Student: The target, a CheW-like domain-containing protein from Halomonas, has a tryptophan in a helix near its C-terminus. I want to follow a nanobody designed against it, numbering each chain sequentially.

Target: MATVALVAFEVGSTPYALDARFVHTMAHTPNVSRQIRANALLMAPAVGRLPSHWLTLKDAHGAWQLGVAGNVHLTTLAATQLHPLPPLLKARTHPALCGIGWREDQTPCLLLDGAKLAYPEALTWLSSSDLTAEP

Starting nanobody: QVQLQESGGGLVQAGGSLRLSCAASGNTFSIGKMGWYRQAPGKEREFVAGISRVGTYYADSVKGRFTISRDNAKNTVYLQMNSLKPEDTAVYYCAARLRGSDDIYWGQGTQVTVSS

The predicted pose of the binder on its target:
């Protein structure tokens, strides 16, 4: 039975998973400027907690880091547990969202295609954390 | 914590106008930046307009047609959209950032559809 290793994490109460091969490192503190919290990337509600882990990913412009709060763990799903995302959900979700992972007696998780995850340059104005220069 | 609620989306003919509203509630005193983003199916999120204490900001594609404004008494930000084009069709999201926080708060989104 073919299986896939996933890095699983929650954003708010929603479980997500990403193929572990796309996560190059994990750390408790970020070390690159191209960093963003998972709730901002995925347009999920803010939870008011500092990220406990920073996942290092790569895109066409190099390394970037995704901050996740709460538990981050490795898990394995069989290929038969992976299902495509219904097309209607694509209208309101991140383009990297590619499927649903069914887990026996558990909440399904949302699958992210690591090849489509990139640092979201469009959010730079809003994400400028230190702009405190007020008139 | 802050909650954002959008309203005012809908179906409109090309050349028409809509006004979107984003009402903030909760710890609104600390809001430093608010803005609008939009996402068409299969496309990445795009900045539309933003407002801060320093001023207002617009994407080039909407400059001159859209106006962002704020009613501080109501903790509400507005996006007046004039001269709408079919390419403005998207889900529009309100976003806010608190002073001294890295977190971004999002609304649920409101659909804008511009028919030709």
């Amino acid at each position: 039975m073919a299986t896939v290793a996933l890095v699983a994490f929650e954003v708010g109460s929603t479980p997500y998973a990403l193929d572990a091969r796309f996560v190059h490192t994990m750390a408790h503190t970020p070390n690159v400027s191209r960093q963003i919290r998972a709730n901002a990337l995925l347009m999920a509600p803010a939870v008011g907690r500092l990220p406990s882990h920073w996942l290092t990913l790569k895109d066409a412009h190099g390394a970037w880091q995704l901050g996740v709060a709460g538990n981050v763990h490795l898990t394995t799903l069989a290929a038969t547990q992976l299902h495509p995302l219904p097309p209607l959900l694509k209208a309101r979700t991140h383009p990297a969202l590619c499927g649903i992972g069914w887990r026996e007696d558990q909440t399904p998780c949302l699958l992210l295609d690591g090849a489509k995850l990139a640092y979201p340059e469009a959010l730079t104005w809003l994400s400028s954390s230190d702009l405190t220069a007020e008139p | 914590q802050v909650q954002l609620q959008e309203s005012g989306g809908g179906l409109v003919q090309a050349g028409g106008s809509l006004r979107l509203s984003c009402a903030a509630s909760g710890n609104t005193f600390s809001i430093g930046k608010m803005g609008w983003y939009r996402q068409a199916p299969g496309k990445e999120r795009e900045f539309v307009a933003g407002i801060s204490r320093v001023g207002t900001y617009y994407a080039d594609s909407v400059k001159g047609r859209f106006t962002i404004s704020r009613d501080n008494a109501k903790n509400t930000v507005y996006l007046q959209m004039n001269s709408l084009k079919p390419e403005d069709t998207a889900v529009y999201y309100c976003a806010a950032r608190l002073r001294g926080s890295d977190d971004i708060y999002w609304g649920q989104g409101t659909q804008v559809t511009v028919s030709s």

Tutor: That tryptophan is Trp125. Every structure and binding effect here is computed, not measured. Each variant is compared with the template, the best design so far.

Student: Tell me whether the isoleucine 104 to valine variant, in CDR3, gains or loses affinity.

Tutor: It loses predicted affinity. Neither it nor the starting nanobody is placed reliably on the target, so contacts cannot explain why. Isoleucine stays.

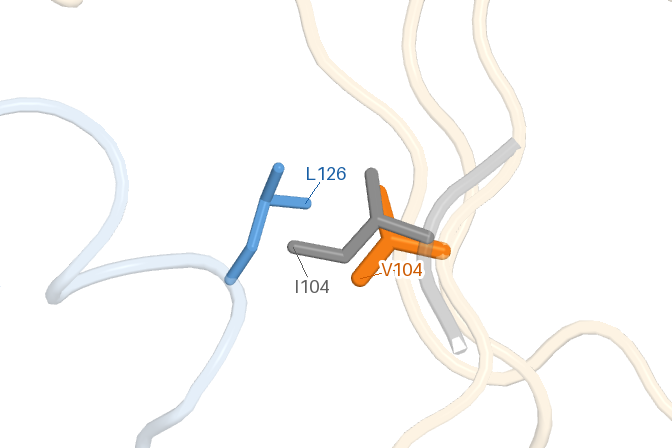
Isoleucine 104 to valine near Leu126, with the old binder laid onto the new pose (old side chain gray, new orange, target blue). These views use one predicted model apiece and draw its polar contacts as dashes; only those that persist from model to model count as bonds in the text.

Student: Does tyrosine 57 to lysine, in CDR2, make it bind better?

Tutor: Yes, predicted binding goes up. A defined pose appears, with the binder's Lys57 against the target's Trp125, perhaps because its long hydrocarbon stem suits the ring. This becomes the template.

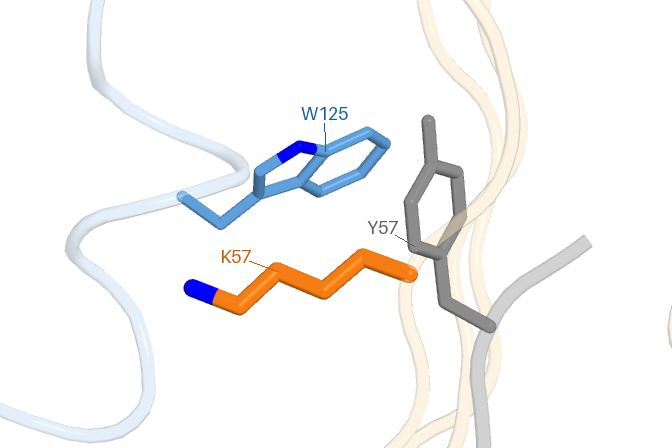
Tyrosine 57 to lysine, beside the target's Trp125.

Student: Would arginine 97 to phenylalanine, in CDR3, loosen its grip?

Tutor: Yes, the modelled grip loosens sharply. Arginine lies against the target's Leu126 and Ser127, hydrogen-bonds to the Ser128 backbone and forms a salt bridge with Glu134. With phenylalanine the pose becomes uncertain; a rigid ring may not fit there.

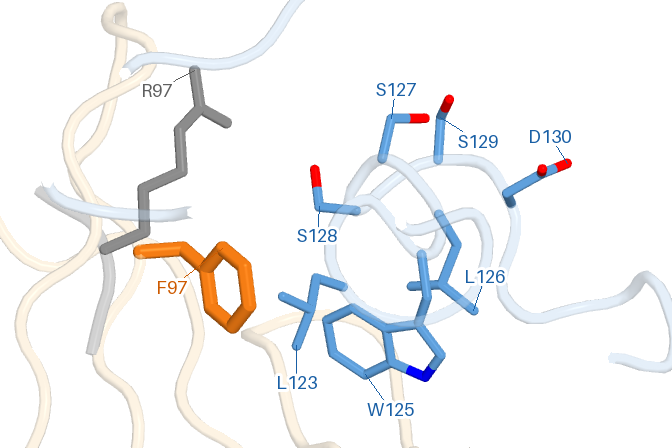
Arginine 97 to phenylalanine, with the target's Leu123 and Trp125 through Asp130.

Student: Does affinity rise or fall with methionine 34 to tryptophan in CDR1, lysine 57 to tyrosine and isoleucine 104 to asparagine?

Tutor: Predicted affinity falls steeply. In the template, positions 34 and 57 meet the target's Trp125, the former only lightly, and 104 rests against its Ala40 and Leu126. The variant has no dependable placement, and no single substitution can be blamed.

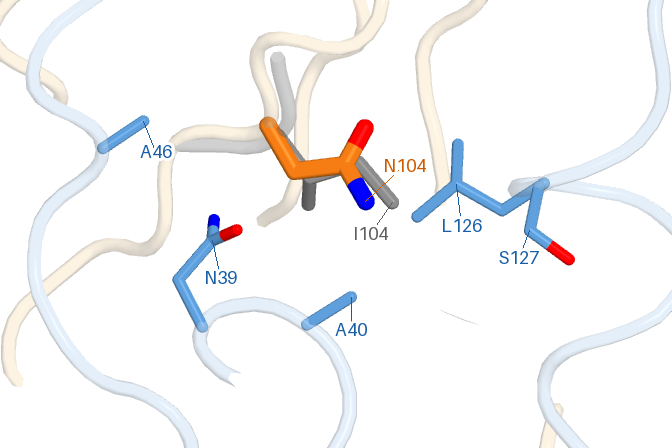
Isoleucine 104 to asparagine, laid onto the earlier pose near the target's Ala40, Leu126 and Ser127.

Student: Does arginine 97 to glycine improve binding?

Tutor: Yes, in the prediction. Glycine gives up arginine's polar bonds and only grazes the target's Leu126, while the binder's Lys33 loses Ser128 and Asp130. But the framework gains: Gln39 hydrogen-bonds to the target's Thr93 backbone, and Val91 meets its Arg92. Removing bulk may let the nanobody seat better, which would fit the phenylalanine result. Glycine is carried forward.

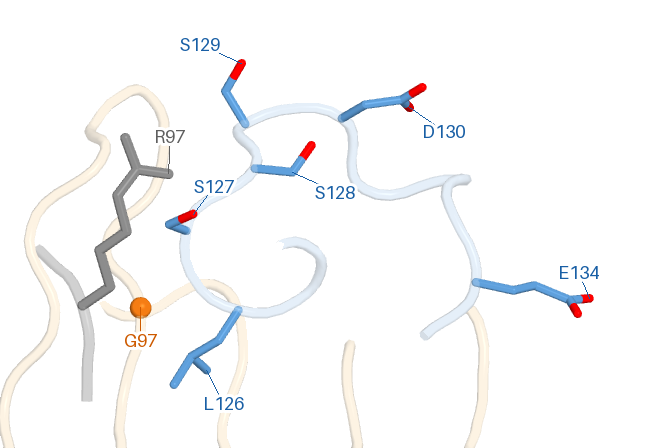
Arginine 97 to glycine, with the target's Leu126 through Asp130 and Glu134.

Student: Would methionine 34 to isoleucine weaken its hold?

Tutor: No, its hold is expected to tighten. Both side chains only brush the target's Trp125, so contacts don't explain the gain. Isoleucine joins the template.

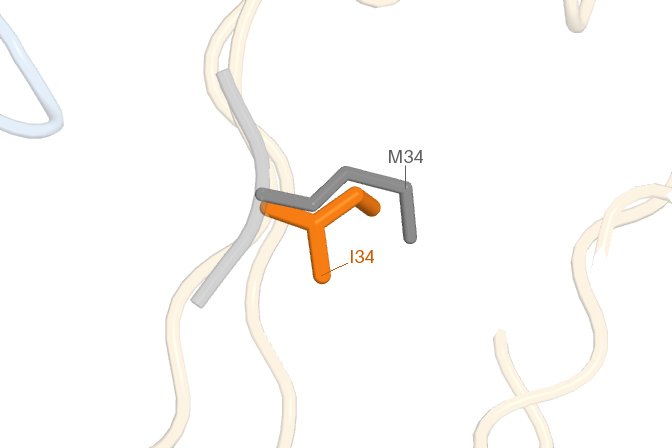
Methionine 34 to isoleucine, with no target residue close enough to draw.

Student: Tell me how affinity responds to glycine 35 to aspartate in CDR1 with glycine 50 to leucine in CDR2.

Tutor: Computed affinity drops heavily. Both glycines skim the target's Trp125, and position 35 also its Leu126. The variant has no trustworthy pose. A charge beside these hydrophobic residues, or crowding by leucine, could be responsible.

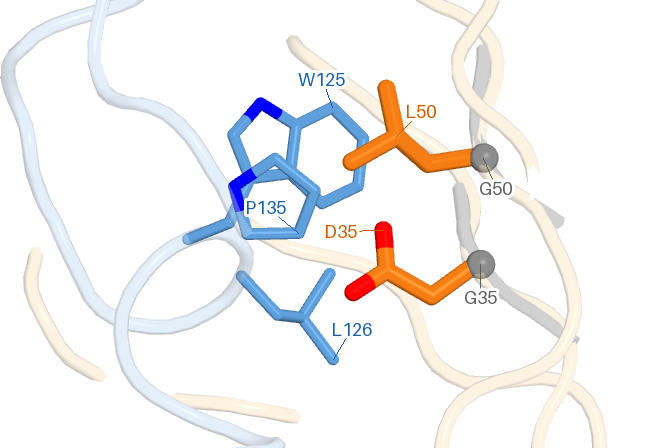
Glycine 35 to aspartate and glycine 50 to leucine, laid onto the earlier pose near the target's Trp125, Leu126 and Pro135.

Student: Does isoleucine 104 to asparagine help on its own?

Tutor: No, it is predicted to bind far worse. Isoleucine nestles against the target's Ala40, Leu126 and Ser127, and its backbone hydrogen-bonds to Asn39. With asparagine the pose is unresolved. This largely nonpolar patch probably wants a hydrocarbon side chain rather than an amide.

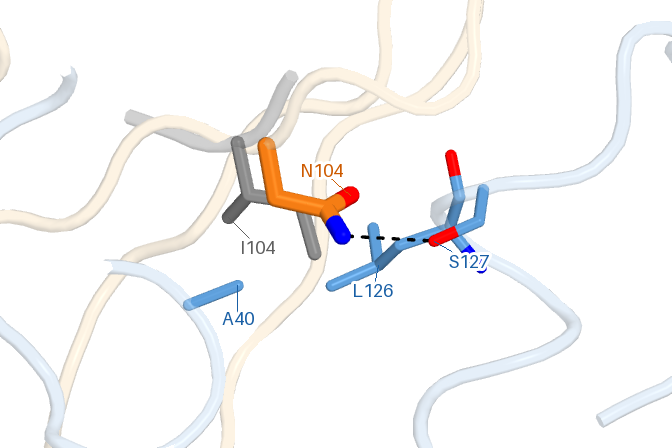
Isoleucine 104 to asparagine, with the target's Ala40, Leu126 and Ser127.

Student: With arginine 53 to tyrosine, in CDR2, would it lose grip?

Tutor: No, the modelled grip stays about the same. Arginine's faint touch on the target's Leu131 goes, as does the contact there from the binder's Lys33, and tyrosine finds no lasting partner. The position seems peripheral. The template keeps arginine.

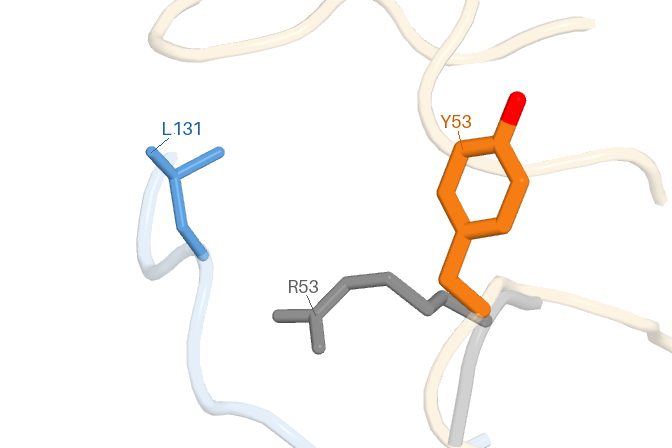
Arginine 53 to tyrosine, near the target's Leu131.

Student: Is affinity gained or lost with alanine 95 to histidine, glycine 100 to aspartate and isoleucine 104 to tyrosine, all in CDR3?

Tutor: Much is lost, by prediction. Position 95 lies just within reach of the target's Leu126, 100 of its Ser129, and 104 covers the Ala40 and Leu126 patch. The variant cannot be placed with confidence. Rings may overcrowd Leu126, though the three effects are inseparable.

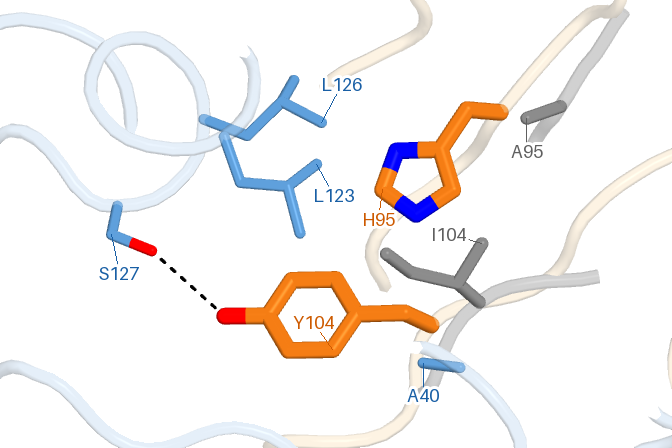
Isoleucine 104 to tyrosine and alanine 95 to histidine, with the target's Ala40, Leu123, Leu126 and Ser127.

Student: Does valine 54 to glycine, in CDR2, bind better?

Tutor: No, predicted binding is about level. Valine's contact with the target's Leu131 gives way to glancing ones with Glu134 and Pro135, so it appears dispensable. The template is unchanged.

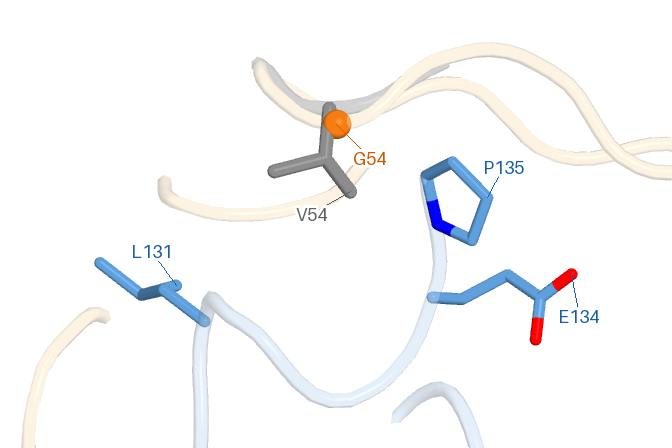
Valine 54 to glycine, with the target's Leu131, Glu134 and Pro135.

Student: Would its grip slip with lysine 33 to asparagine in CDR1, plus glycine 97 to tyrosine and aspartate 103 to phenylalanine in CDR3?

Tutor: Yes, the computed grip slips a long way. In this template, lysine hydrogen-bonds to the target's backbone at Trp125, Ser128 and Asp130, aspartate forms a salt bridge with its Arg37, and glycine skims its Leu126. No credible pose remains. Asparagine is shorter, phenylalanine uncharged and tyrosine bulky; any could be the cause.

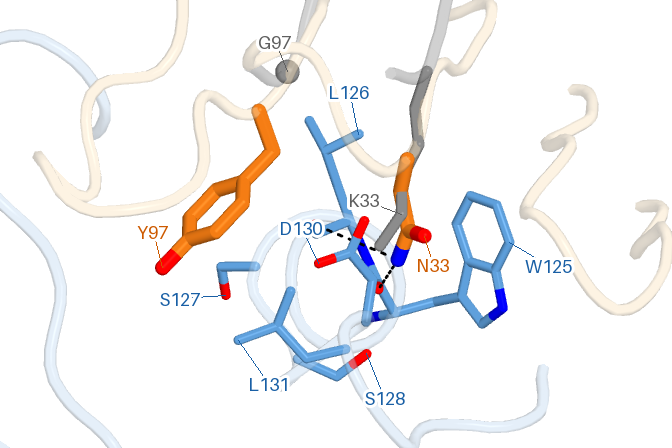
Lysine 33 to asparagine and glycine 97 to tyrosine, with the target's Trp125 through Ser128, Asp130 and Leu131.

Student: Tell me what glycine 35 to alanine, valine 54 to leucine and glycine 100 to serine do to affinity.

Tutor: They raise predicted affinity. Alanine firms up glycine's light contact with the target's Leu126, position 54 trades Leu131 for Pro135, and 100 still just reaches Ser129. The binder's Ile104 also gains the target's Leu123. Snugger hydrophobic packing is a plausible reason, but the credit is shared. All three enter the template.

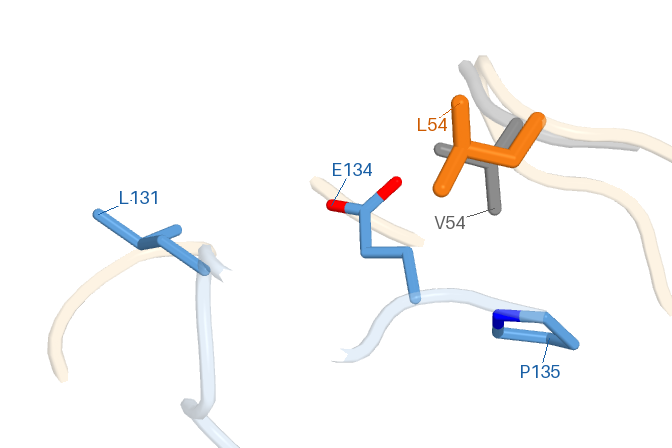
Valine 54 to leucine, with the target's Leu131, Glu134 and Pro135.

Student: Does lysine 57 to aspartate strengthen binding?

Tutor: No, modelled binding hardly moves. Aspartate keeps the contact with the target's Trp125 and adds a hydrogen bond to it. The binder's Lys33 gains a backbone hydrogen bond to the target's Ser127 and a salt bridge with Asp130, while Ile104 loses Ser127. Positive charge at 57 seems unnecessary, but lysine stays.

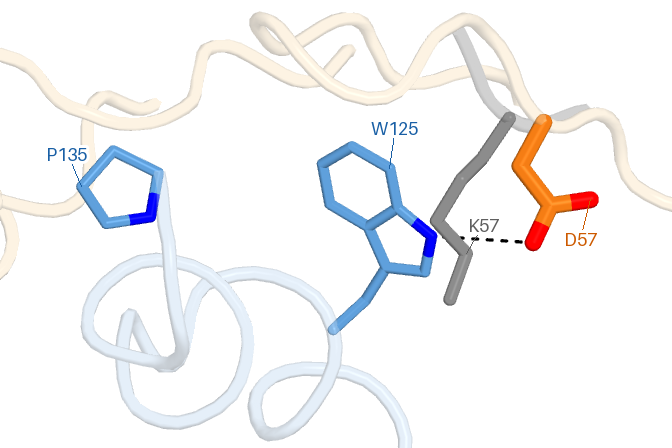
Lysine 57 to aspartate, with the target's Trp125 and Pro135.

Student: Would leucine 54 to histidine, with alanine 95 to valine and leucine 98 to tyrosine in CDR3, loosen its hold?

Tutor: Yes, greatly, in the model. Position 54 leaves the target's Pro135 and only grazes Asp130. Valine presses more firmly than alanine on the target's Leu126, and 98 shifts its light touch from Ser128 and Ser129 to Ser128 and Asp130. Since glycine was tolerated at 54, lost packing alone is a doubtful explanation, and the cause remains unclear.

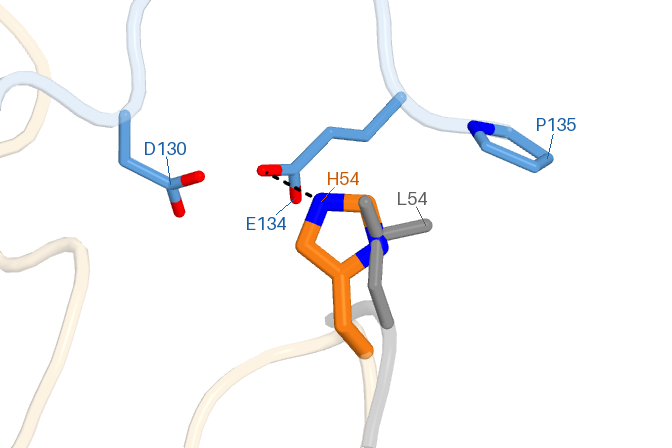
Leucine 54 to histidine, with the target's Asp130, Glu134 and Pro135.

Student: Does the isoleucine 51 to asparagine variant, in CDR2, gain or lose affinity?

Tutor: It loses predicted affinity. Both residues have only marginal contact with the target's Trp125, which the binder's Ser52 now also meets. That doesn't explain the loss; isoleucine may support the loop from within.

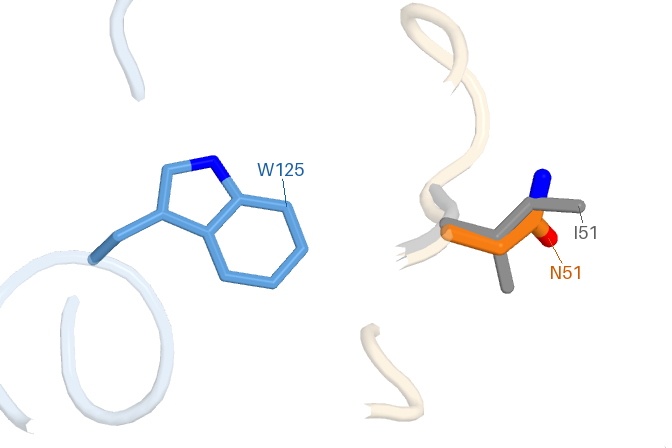
Isoleucine 51 to asparagine, near the target's Trp125.

Student: Does glycine 32 to valine in CDR1, with lysine 57 to tyrosine, bind better?

Tutor: Yes, computed binding improves. Valine reaches the target's Leu131, where glycine had no persistent contact. Tyrosine keeps Trp125 and extends to Glu134 and Pro135, and the binder's Asp103 gains the target's Ala46. Neither substitution is isolated, but tyrosine lost to lysine in the starting design, so its value may depend on its surroundings. Both are kept.

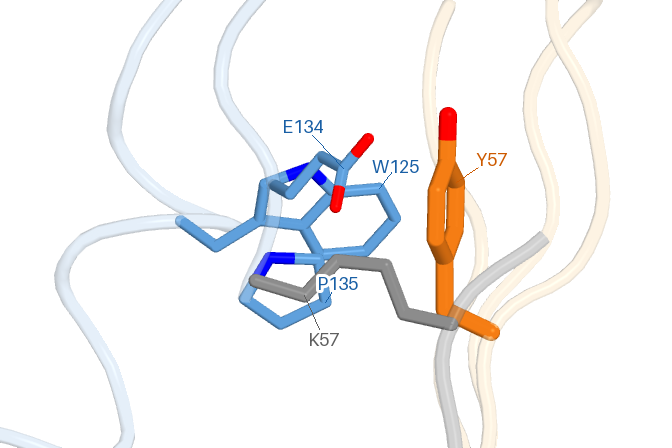
Lysine 57 to tyrosine, with the target's Trp125, Glu134 and Pro135.

Student: Which design comes out best?

Tutor: That one, with a confident modelled interface and far better predicted binding than the start. It carries Val32, Ile34, Ala35, Leu54, Gly97 and Ser100, with Tyr57 restored.

Final nanobody: QVQLQESGGGLVQAGGSLRLSCAASGNTFSIVKIAWYRQAPGKEREFVAGISRLGTYYADSVKGRFTISRDNAKNTVYLQMNSLKPEDTAVYYCAAGLRSSDDIYWGQGTQVTVSS

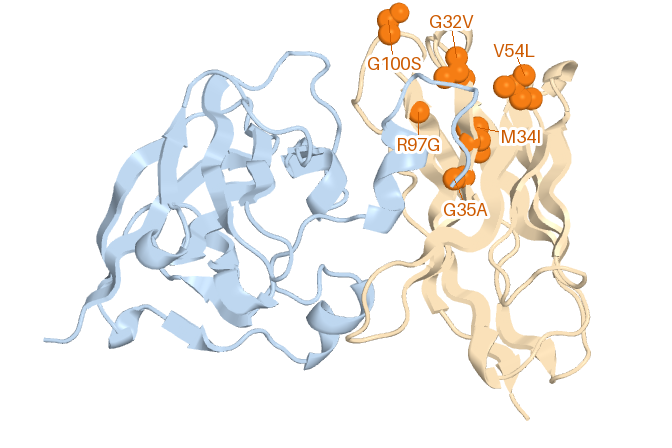
The final complex, target pale blue and binder pale orange, with side chains that differ from the start as orange spheres.

Student: So what does this target want from a binder?

Tutor: The predictions favor close hydrophobic cover of its helix bearing Leu123, Trp125 and Leu126. The binder supplies isoleucine at 104, small Ala35, aromatic Tyr37, Phe47 and Tyr57, and Trp106. Its Val32 and Leu54 add nonpolar contact with the target's Leu131.

Polar groups surround that core in the model. The binder's long Lys33 reaches the target's backbone after the helix, and acidic Asp102 and Asp103 pair with the target's Arg37. Framework Gln39 and Arg45 hydrogen-bond to the target's backbone, at Thr93 and at Ala40 and Leu41 respectively.

The predictions favor glycine at binder position 97 and isoleucine at 34, and tolerate the single changes tried at 53 and 54. They argue against a ring at 97, a smaller or polar residue at 104 and asparagine at 51. Less certainly, since those substitutions came in groups, they discourage bulk or charge at 35, 50 and 95.